Changing a nanobody at the surface of a universal stress protein

The target is a universal stress protein from Lentibacillus, or possibly one domain of it.

Target sequence: MFCEKMVFAYDGSDVAKKALEKTVAIAKTNASIQIDVLFASELPQTPYVIEDVFEDMQQSMHEHGDAILTETKEKLSSLPNHIDYYAVEGRAPQTILQHAADQACDLIVIGNRGLTGIKEFLGSVSHYVVHHSQVPVLVVR

The binder is a nanobody, with this starting sequence: EVQLVESGGGLVQTGDSLRLSCAASGSPLSDLDVAWFRQAPGKQRELVARVKVGGIRWYADFAKVRFTISRDTAKQTVYLQMSSLRPEDTAVYYCAVSKGKKSYWGQGTQVTVSS

Structure prediction before any mutation:
């Protein structure tokens, strides 16, 4: 078995869609593999003074995350694997690492956020996750 | 037109569990997004958990492992199961529901976690 339980962090980007394809490929190797799909996004820290703007921003983030996760559920609906979907208000790299620990995931799957031809570097999320993970991390380009 | 009444708050100790209930009337829960928010004195109101009509669950990072939102549409009740409570969870907890942009709020129930 390639892994027992993986967490796939998805933000809807083109790179994340490639990571989703690899997640599907891994899932097809064994129906016993469990998958957590995680969307994590944070709101800016705001003073307590601008309540209406904060609520609008929170609703927009939720609508975006809902659309991403609903689309993902449709794409994964044919898999026999056990799949859970999480949306979390939080900083993406810390949320991903905490999720893997809390849910006993033994694999993290994420997209590579930005290799450029002039200077190649991991995106900030993938860089942090790779540096701090206690489990294997699959970074998909 | 939606009425919400929270219950189940109280004083508990660090490490305890507590279940909050929210009775809804005026609209079927199956048609509504449901949520729990909390507000400590002098702090912004913050999301604890939300369930959308389509079944997607949102959790604040602090709540993801320790708290579970649920609803029983037959009883028209929203629940928040809280476990491993900590002093920083001390706040007034509000039940909220929404349809589109319109939101309805309960009066709140106090949860106090002593060390």
């Amino acid at each position: 078995m390639f892994c027992e339980k993986m967490v796939f962090a998805y933000d809807g980007s083109d790179v994340a869609k490639k990571a989703l394809e690899k997640t599907v490929a891994i899932a097809k190797t064994n129906a016993s593999i469990q998958i957590d799909v995680l969307f994590a996004s944070e709101l800016p820290q705001t003073p307590y003074v601008i309540e209406d703007v904060f609520e609008d921003m929170q609703q927009s983030m939720h609508e975006h995350g809902d659309a991403i996760l609903t689309e993902t559920k449709e794409k994964l609906s044919s898999l026999p694997n056990h799949i859970d979907y999480y949306a979390v208000e939080g900083r993406a790299p810390q949320t991903i690492l905490q999720h893997a620990a809390d849910q006993a995931c033994d694999l993290i799957v994420i997209g590579n956020r930005g290799l450029t031809g002039i200077k190649e570097f991991l995106g900030s999320v993938s860089h942090y996750v790779v540096h701090h993970s206690q489990v294997p991390v699959l970074v998909v380009r | 037109e939606v009425q919400l009444v929270e219950s189940g708050g109280g004083l508990v100790q660090t490490g305890d569990s507590l279940r909050l209930s929210c009775a809804a009337s005026g609209s079927p829960l199956s048609d509504l997004d449901v949520a729990w928010f909390r507000q400590a004195p002098g702090k912004q109101r913050e999301l604890v958990a939300r369930v959308k009509v389509g079944g997607i669950r949102w959790y604040a990072d602090f709540a993801k492992v320790r708290f579970t939102i649920s609803r029983d549409t037959a009883k028209q009740t929203v629940y928040l199961q809280m476990s491993s409570l900590r002093p920083e969870d001390t706040a007034v907890y509000y039940c909220a529901v929404s349809k589109g942009k319109k939101s309805y709020w309960g009066q709140g129930t106090q949860v106090t976690v002593s060390s």

The site combines target helices, bearing His62, Asp66 and Asp102, with strands bearing Phe39 and Tyr85 to Glu89. The nanobody meets it through CDR2 and neighbouring framework. Numbering is sequential along each chain, not by an antibody scheme.

Nothing here is measured: every structure and outcome is a computed prediction. Each variant is made from, and compared with, the best design so far, called the parent. The changed residues belong to the binder and their partners to the target.

1. What happens on changing lysine 52 to proline, when this CDR2 lysine forms a salt bridge with target Asp66? Prediction: the change is expected to hurt, and the parent stays. No reliable complex emerges. Proline removes the charge and may also distort the loop.

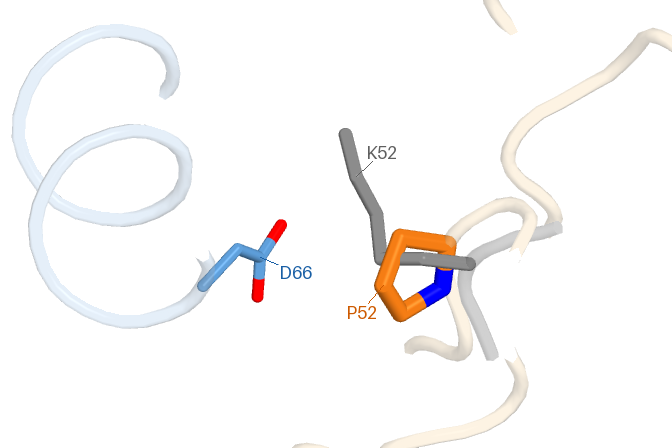
Lysine 52 to proline beside Asp66, with the old side chain gray, the new one orange and target residues blue. Only one of the repeated predictions is pictured each time, with dashes for its possible hydrogen bonds; a bond that most other predictions lack is treated as absent in the text.

2. What about tyrosine 59 to tryptophan, where the CDR2 backbone hydrogen-bonds to that of target Ala87 and Glu89? Prediction: affinity is expected to increase, and this variant becomes the parent. The backbone bonds persist, and the larger ring now rests against Tyr86, probably burying more surface.

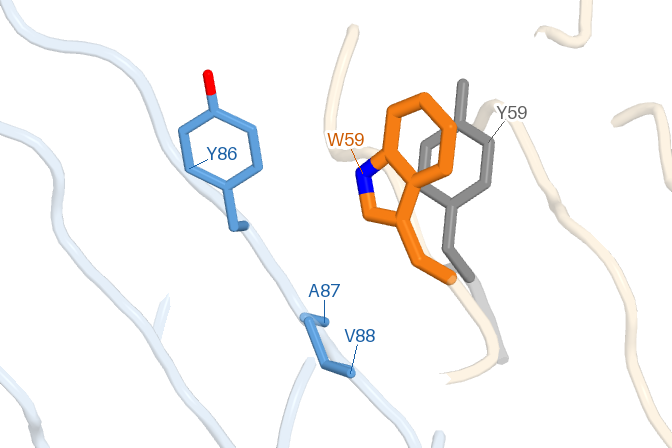
Tyrosine 59 to tryptophan, with target Tyr86, Ala87 and Val88.

3. Next door, Trp58 contacts target Phe39, Met61, His62, Gly65 and Ala87 to Glu89, and hydrogen-bonds to Asp66. What follows from tryptophan 58 to tyrosine? Prediction: the change is predicted to be strongly deleterious and is dropped. The binder's placement becomes uncertain. A single ring probably cannot fill this space between helix and strand.

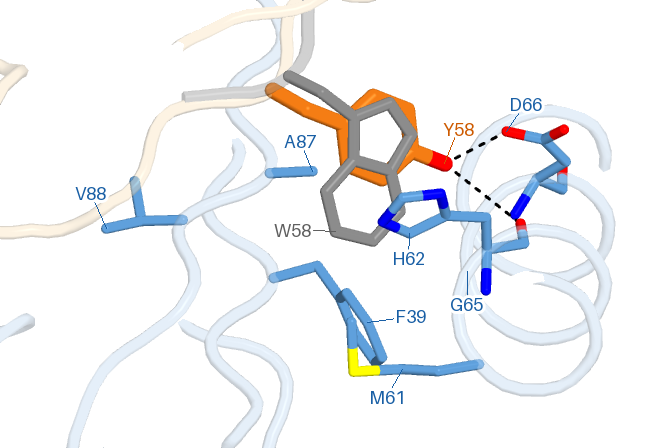
Tryptophan 58 to tyrosine, with target Phe39, His62, Asp66 and Val88.

4. How does tryptophan 58 to leucine fare in that same pocket? Prediction: predicted affinity decreases sharply, so Trp58 stays. There is no trustworthy binding arrangement. Leucine is hydrophobic but lacks both the broad face and the hydrogen-bond donor.

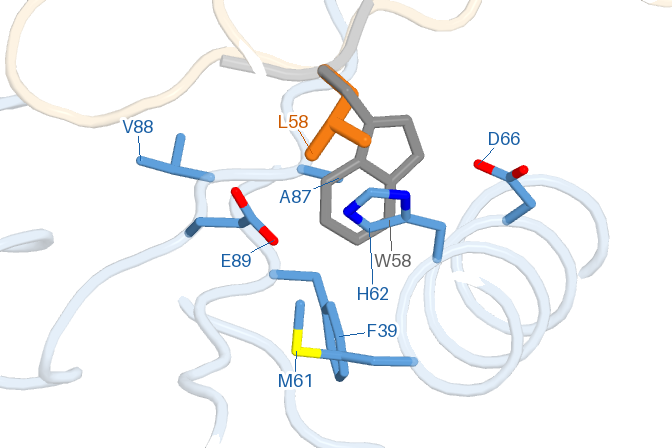
Tryptophan 58 to leucine, with target Phe39, Met61, Asp66 and Ala87.

5. Gly54, in CDR2, only grazes target Lys73. What does glycine 54 to alanine do? Prediction: the change is predicted to be neutral and is not kept. The added methyl finds no lasting partner.

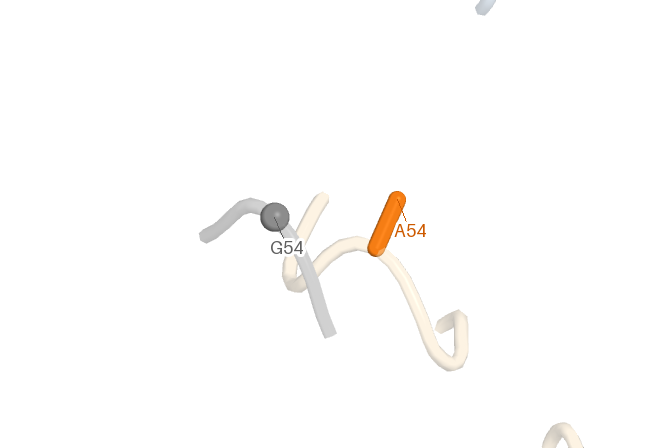
Glycine 54 to alanine, with no target residue near enough to draw.

6. And tryptophan 58 to alanine, at the residue lying between target Phe39 and Asp66? Prediction: this is expected to hurt badly, leaving the parent in place. No dependable complex forms, presumably because a methyl leaves the pocket empty.

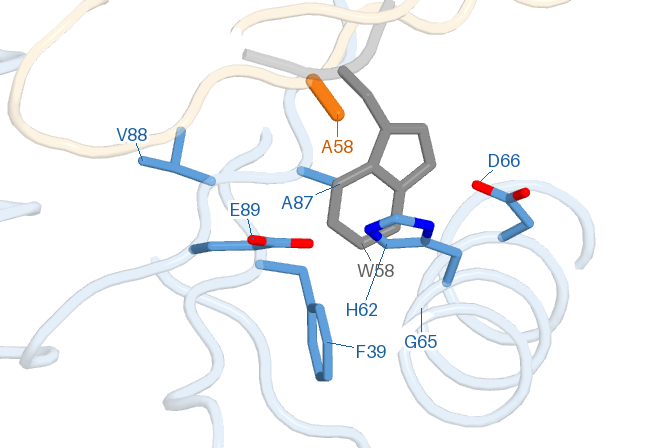
Tryptophan 58 to alanine, with target Phe39, Gly65, Asp66 and Val88.

7. What if arginine 50 to tyrosine, arginine 57 to proline and tryptophan 58 to arginine come together? In CDR2, Arg50 hydrogen-bonds to and lies against target His62, Arg57 pairs backbones with Ala87, and Trp58 fills its pocket. Prediction: the set is predicted to weaken binding greatly and is discarded. The docking is unreliable. Losing Trp58 could suffice, but the changes cannot be separated.

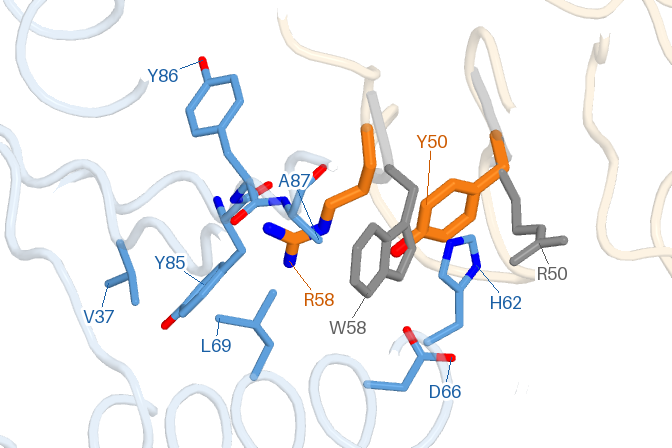
Tryptophan 58 to arginine and arginine 50 to tyrosine, laid onto the parent's pose near target His62, Asp66 and Ala87.

8. What comes of glycine 54 to tyrosine, a large ring where the binder just brushes target Lys73? Prediction: predicted affinity is about unchanged, and the parent stands. The ring makes no persistent contact, so bulk alone seems to offer little.

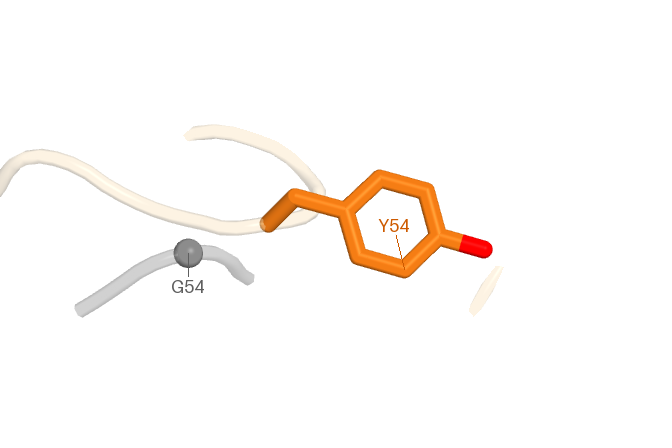
Glycine 54 to tyrosine, with no target residue within drawing range.

9. How about glycine 54 to isoleucine, at that same marginal contact? Prediction: the change is expected to help and is carried forward. Ile54 settles against target Asp66, although binder Lys64 loses its salt bridge to Asp102. Branching near the backbone may place hydrocarbon where it can reach the helix.

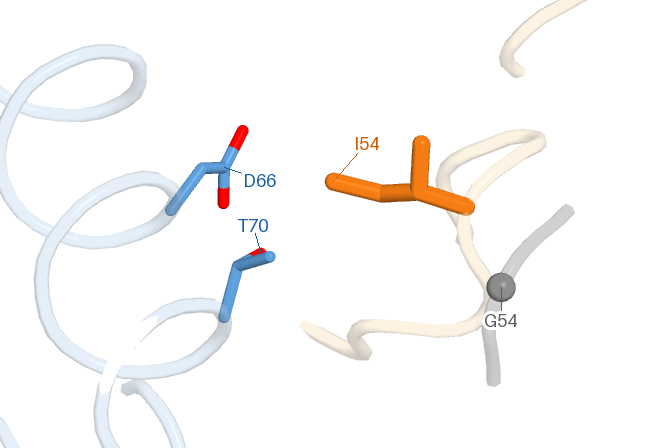
Glycine 54 to isoleucine, with target Asp66 and Thr70.

10. Lys52 lies against target Asp66 and pairs with its charge. What does lysine 52 to arginine bring? Prediction: the expected effect is neutral, so lysine remains. Arginine makes the same contacts, suggesting that either positive group serves here.

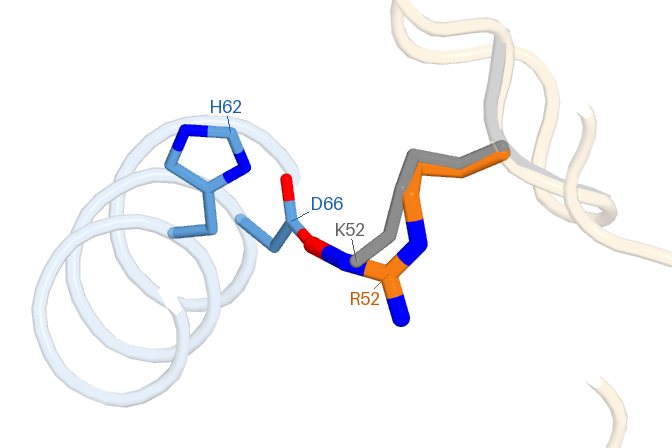
Lysine 52 to arginine, with target His62 and Asp66.

11. What of valine 53 to isoleucine, tryptophan 58 to phenylalanine and tryptophan 59 to tyrosine together? Val53, in CDR2, has no regular partner, Trp58 occupies its pocket, and Trp59 lies along the target strand, touching Tyr86. Prediction: the combination is predicted to be severely deleterious and is set aside. No convincing complex results. Earlier variants cast suspicion on position 58, without isolating it here.

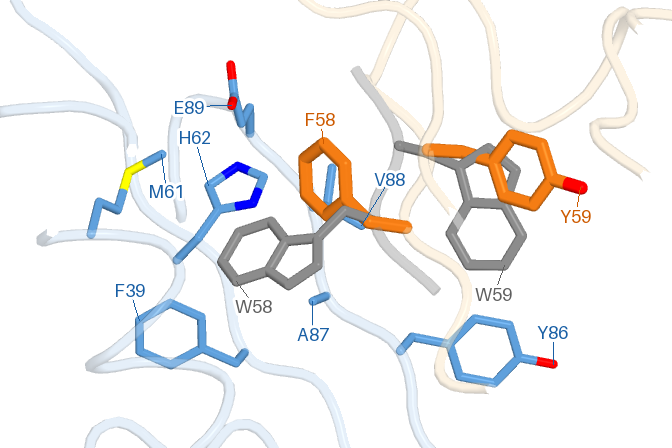
Tryptophan 58 to phenylalanine and tryptophan 59 to tyrosine, laid onto the parent's pose near target Phe39, His62 and Tyr86.

12. What does tryptophan 59 to tyrosine do alone, at the ring touching target Tyr86? Prediction: predicted affinity decreases, and Trp59 stays. Its backbone bonds survive, but the Tyr86 contact goes. Binder Ile54 shifts from Asp66 to Thr70 and Lys73, and binder Arg57 pairs with Tyr85, while binder Leu47 and Trp58 lose Glu89 and Val88 respectively. The larger ring may help seat the whole loop.

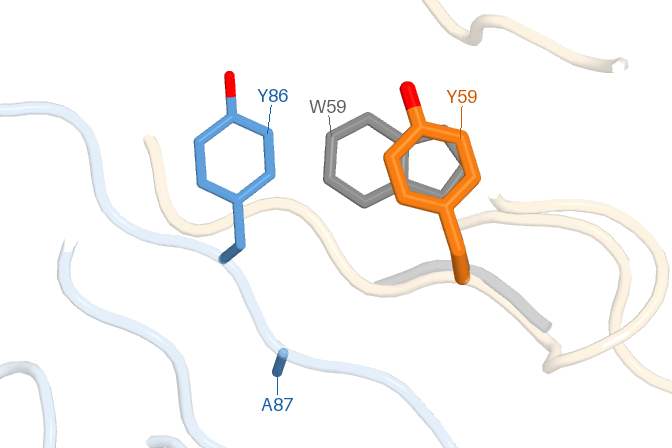
Tryptophan 59 to tyrosine, with target Tyr86 and Ala87.

13. Ile54 rests on target Asp66. How does isoleucine 54 to leucine compare? Prediction: it is predicted to weaken binding and is not adopted. Leucine keeps no stable contact. Since the two are isomers, shape probably matters more than hydrophobicity.

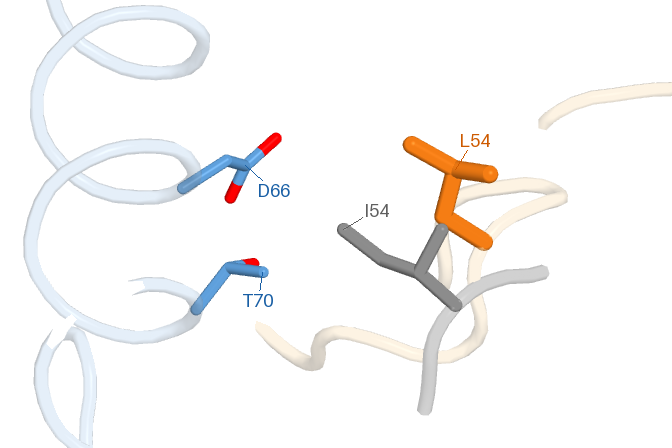
Isoleucine 54 to leucine, with target Asp66 and Thr70.

14. What follows from isoleucine 56 to phenylalanine, where CDR2 leans on target Asp66 and Leu69? Prediction: the change is predicted to be beneficial, giving a new parent. Phe56 keeps those partners, adds Thr70 and Tyr85, and hydrogen-bonds to Asp66 through its backbone. Binder Trp105 gains a hydrogen bond to Glu55, while binder Lys52 and Ile54 stop packing against Asp66. The ring likely covers this partly hydrophobic patch more fully.

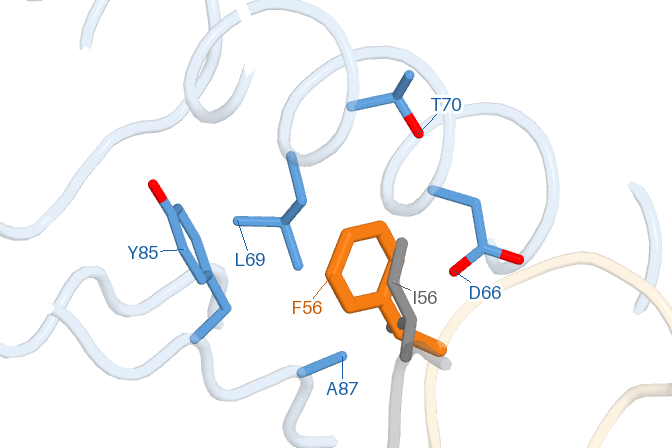
Isoleucine 56 to phenylalanine, with target Asp66, Leu69, Thr70 and Tyr85.

15. What about lysine 52 to arginine, isoleucine 54 to histidine and arginine 57 to threonine at once? Lys52 has its salt bridge to target Asp66, which Ile54 now hardly reaches, and Arg57 skims Ala87. Prediction: the set is predicted to strengthen binding and becomes the parent. Arg52 keeps the bridge and spreads over His62, Glu63 and Asp66, while His54 and Thr57 remain marginal. Binder Phe37, Gln44 and Trp58 lose contacts with target Gln58, Thr46 and Met61 respectively. Arginine's reach may contribute, but it was predicted neutral alone in an earlier parent, so no single change earns the credit.

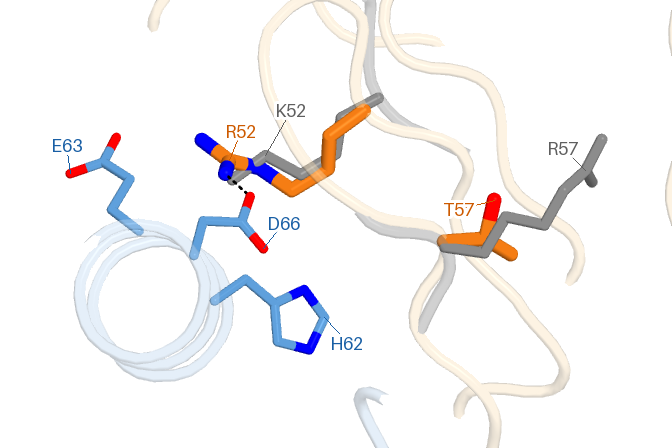
Lysine 52 to arginine and arginine 57 to threonine, with target His62, Glu63 and Asp66.

16. Phe56 now lies against target Asp66, Leu69 and Tyr85. What does phenylalanine 56 to aspartate do? Prediction: a steep fall in affinity is expected, and Phe56 is retained. The binder has no secure placement. A small acid probably leaves Leu69 uncovered and repels Asp66.

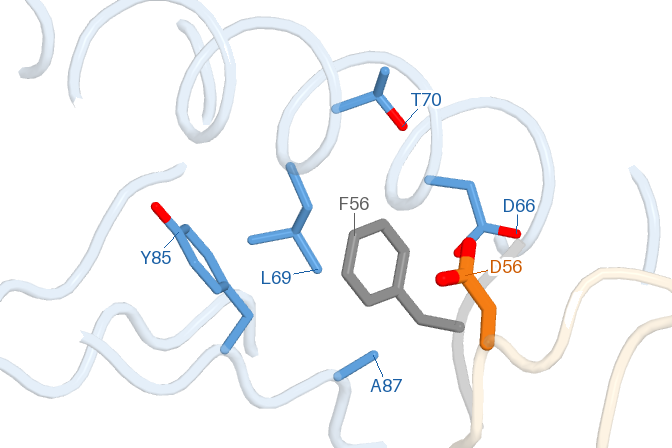
Phenylalanine 56 to aspartate, laid onto the parent's pose near target Asp66, Leu69 and Tyr85.

17. And arginine 50 to serine, where the arginine lies on target His62 and hydrogen-bonds to it and Gln58? Prediction: this is expected to hurt greatly, so the parent holds. No credible complex appears. Serine is likely too short to reach those helix residues.

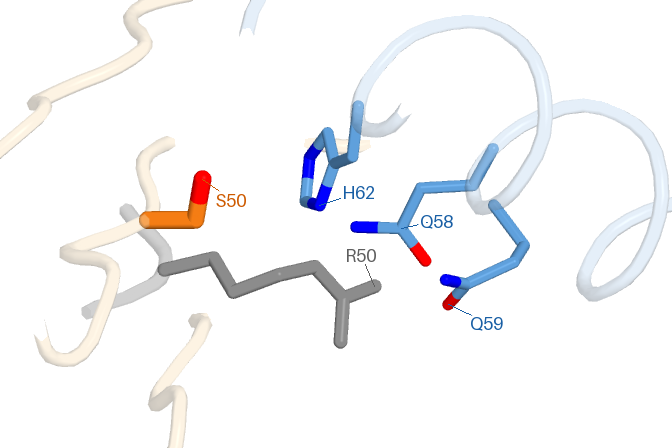
Arginine 50 to serine, with target Gln58, Gln59 and His62.

18. What happens with arginine 52 to histidine, given the arginine's salt bridge to target Asp66 and its contacts with His62 and Glu63? Prediction: the change is predicted to be deleterious and is left behind. His52 still touches His62 but offers Asp66 only a hydrogen bond, and binder Asp61 loses its hydrogen bond to Thr95. A shorter, mostly uncharged side chain probably suits this acidic spot less well.

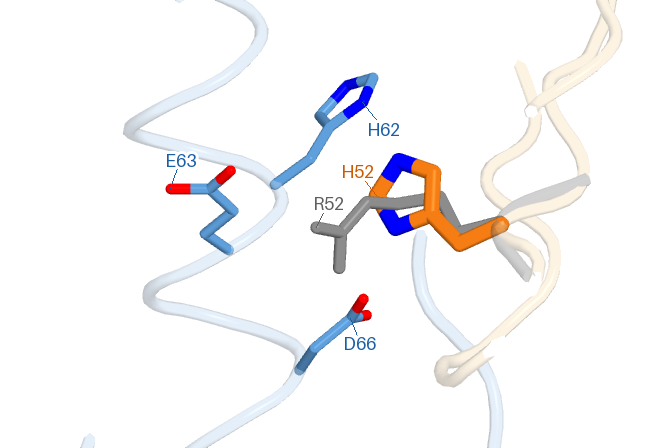
Arginine 52 to histidine, with target His62, Glu63 and Asp66.

The best design overall is variant 15, with Arg52, His54, Phe56, Thr57 and Trp59 differing from the start. It is predicted to bind far better than the starting nanobody, and its interface is modelled with confidence.

Final sequence: EVQLVESGGGLVQTGDSLRLSCAASGSPLSDLDVAWFRQAPGKQRELVARVRVHGFTWWADFAKVRFTISRDTAKQTVYLQMSSLRPEDTAVYYCAVSKGKKSYWGQGTQVTVSS

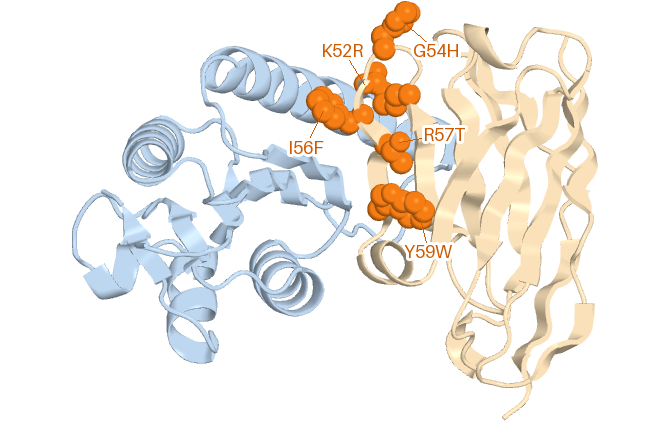
The whole final complex, with the target pale blue, the binder pale orange and the side chains that differ from the start as orange spheres.

What does this target want? The predictions favor tryptophan at binder position 58, wedged among target Phe39, His62, Gly65, Ala87 and Val88 and hydrogen-bonded to Asp66. Around it, they favor Arg50 reaching target Gln58 and His62, a long positive side chain at 52 for Asp66, and an aromatic ring at 56 over Leu69 and Tyr85. Position 59 pairs its backbone with the target strand and prefers tryptophan to tyrosine, although the Tyr86 contact does not persist in the final model. Position 54 is peripheral and more tolerant.

Binder framework residues, never varied here, complete the interface: Arg45 and Lys64 form salt bridges with target Glu51 and Asp102, Leu47 and Asp61 meet Glu89, and Val65 touches Asp102. The predictions argue against replacing Trp58, shortening Arg50, putting proline or histidine at 52, or placing an acid at 56.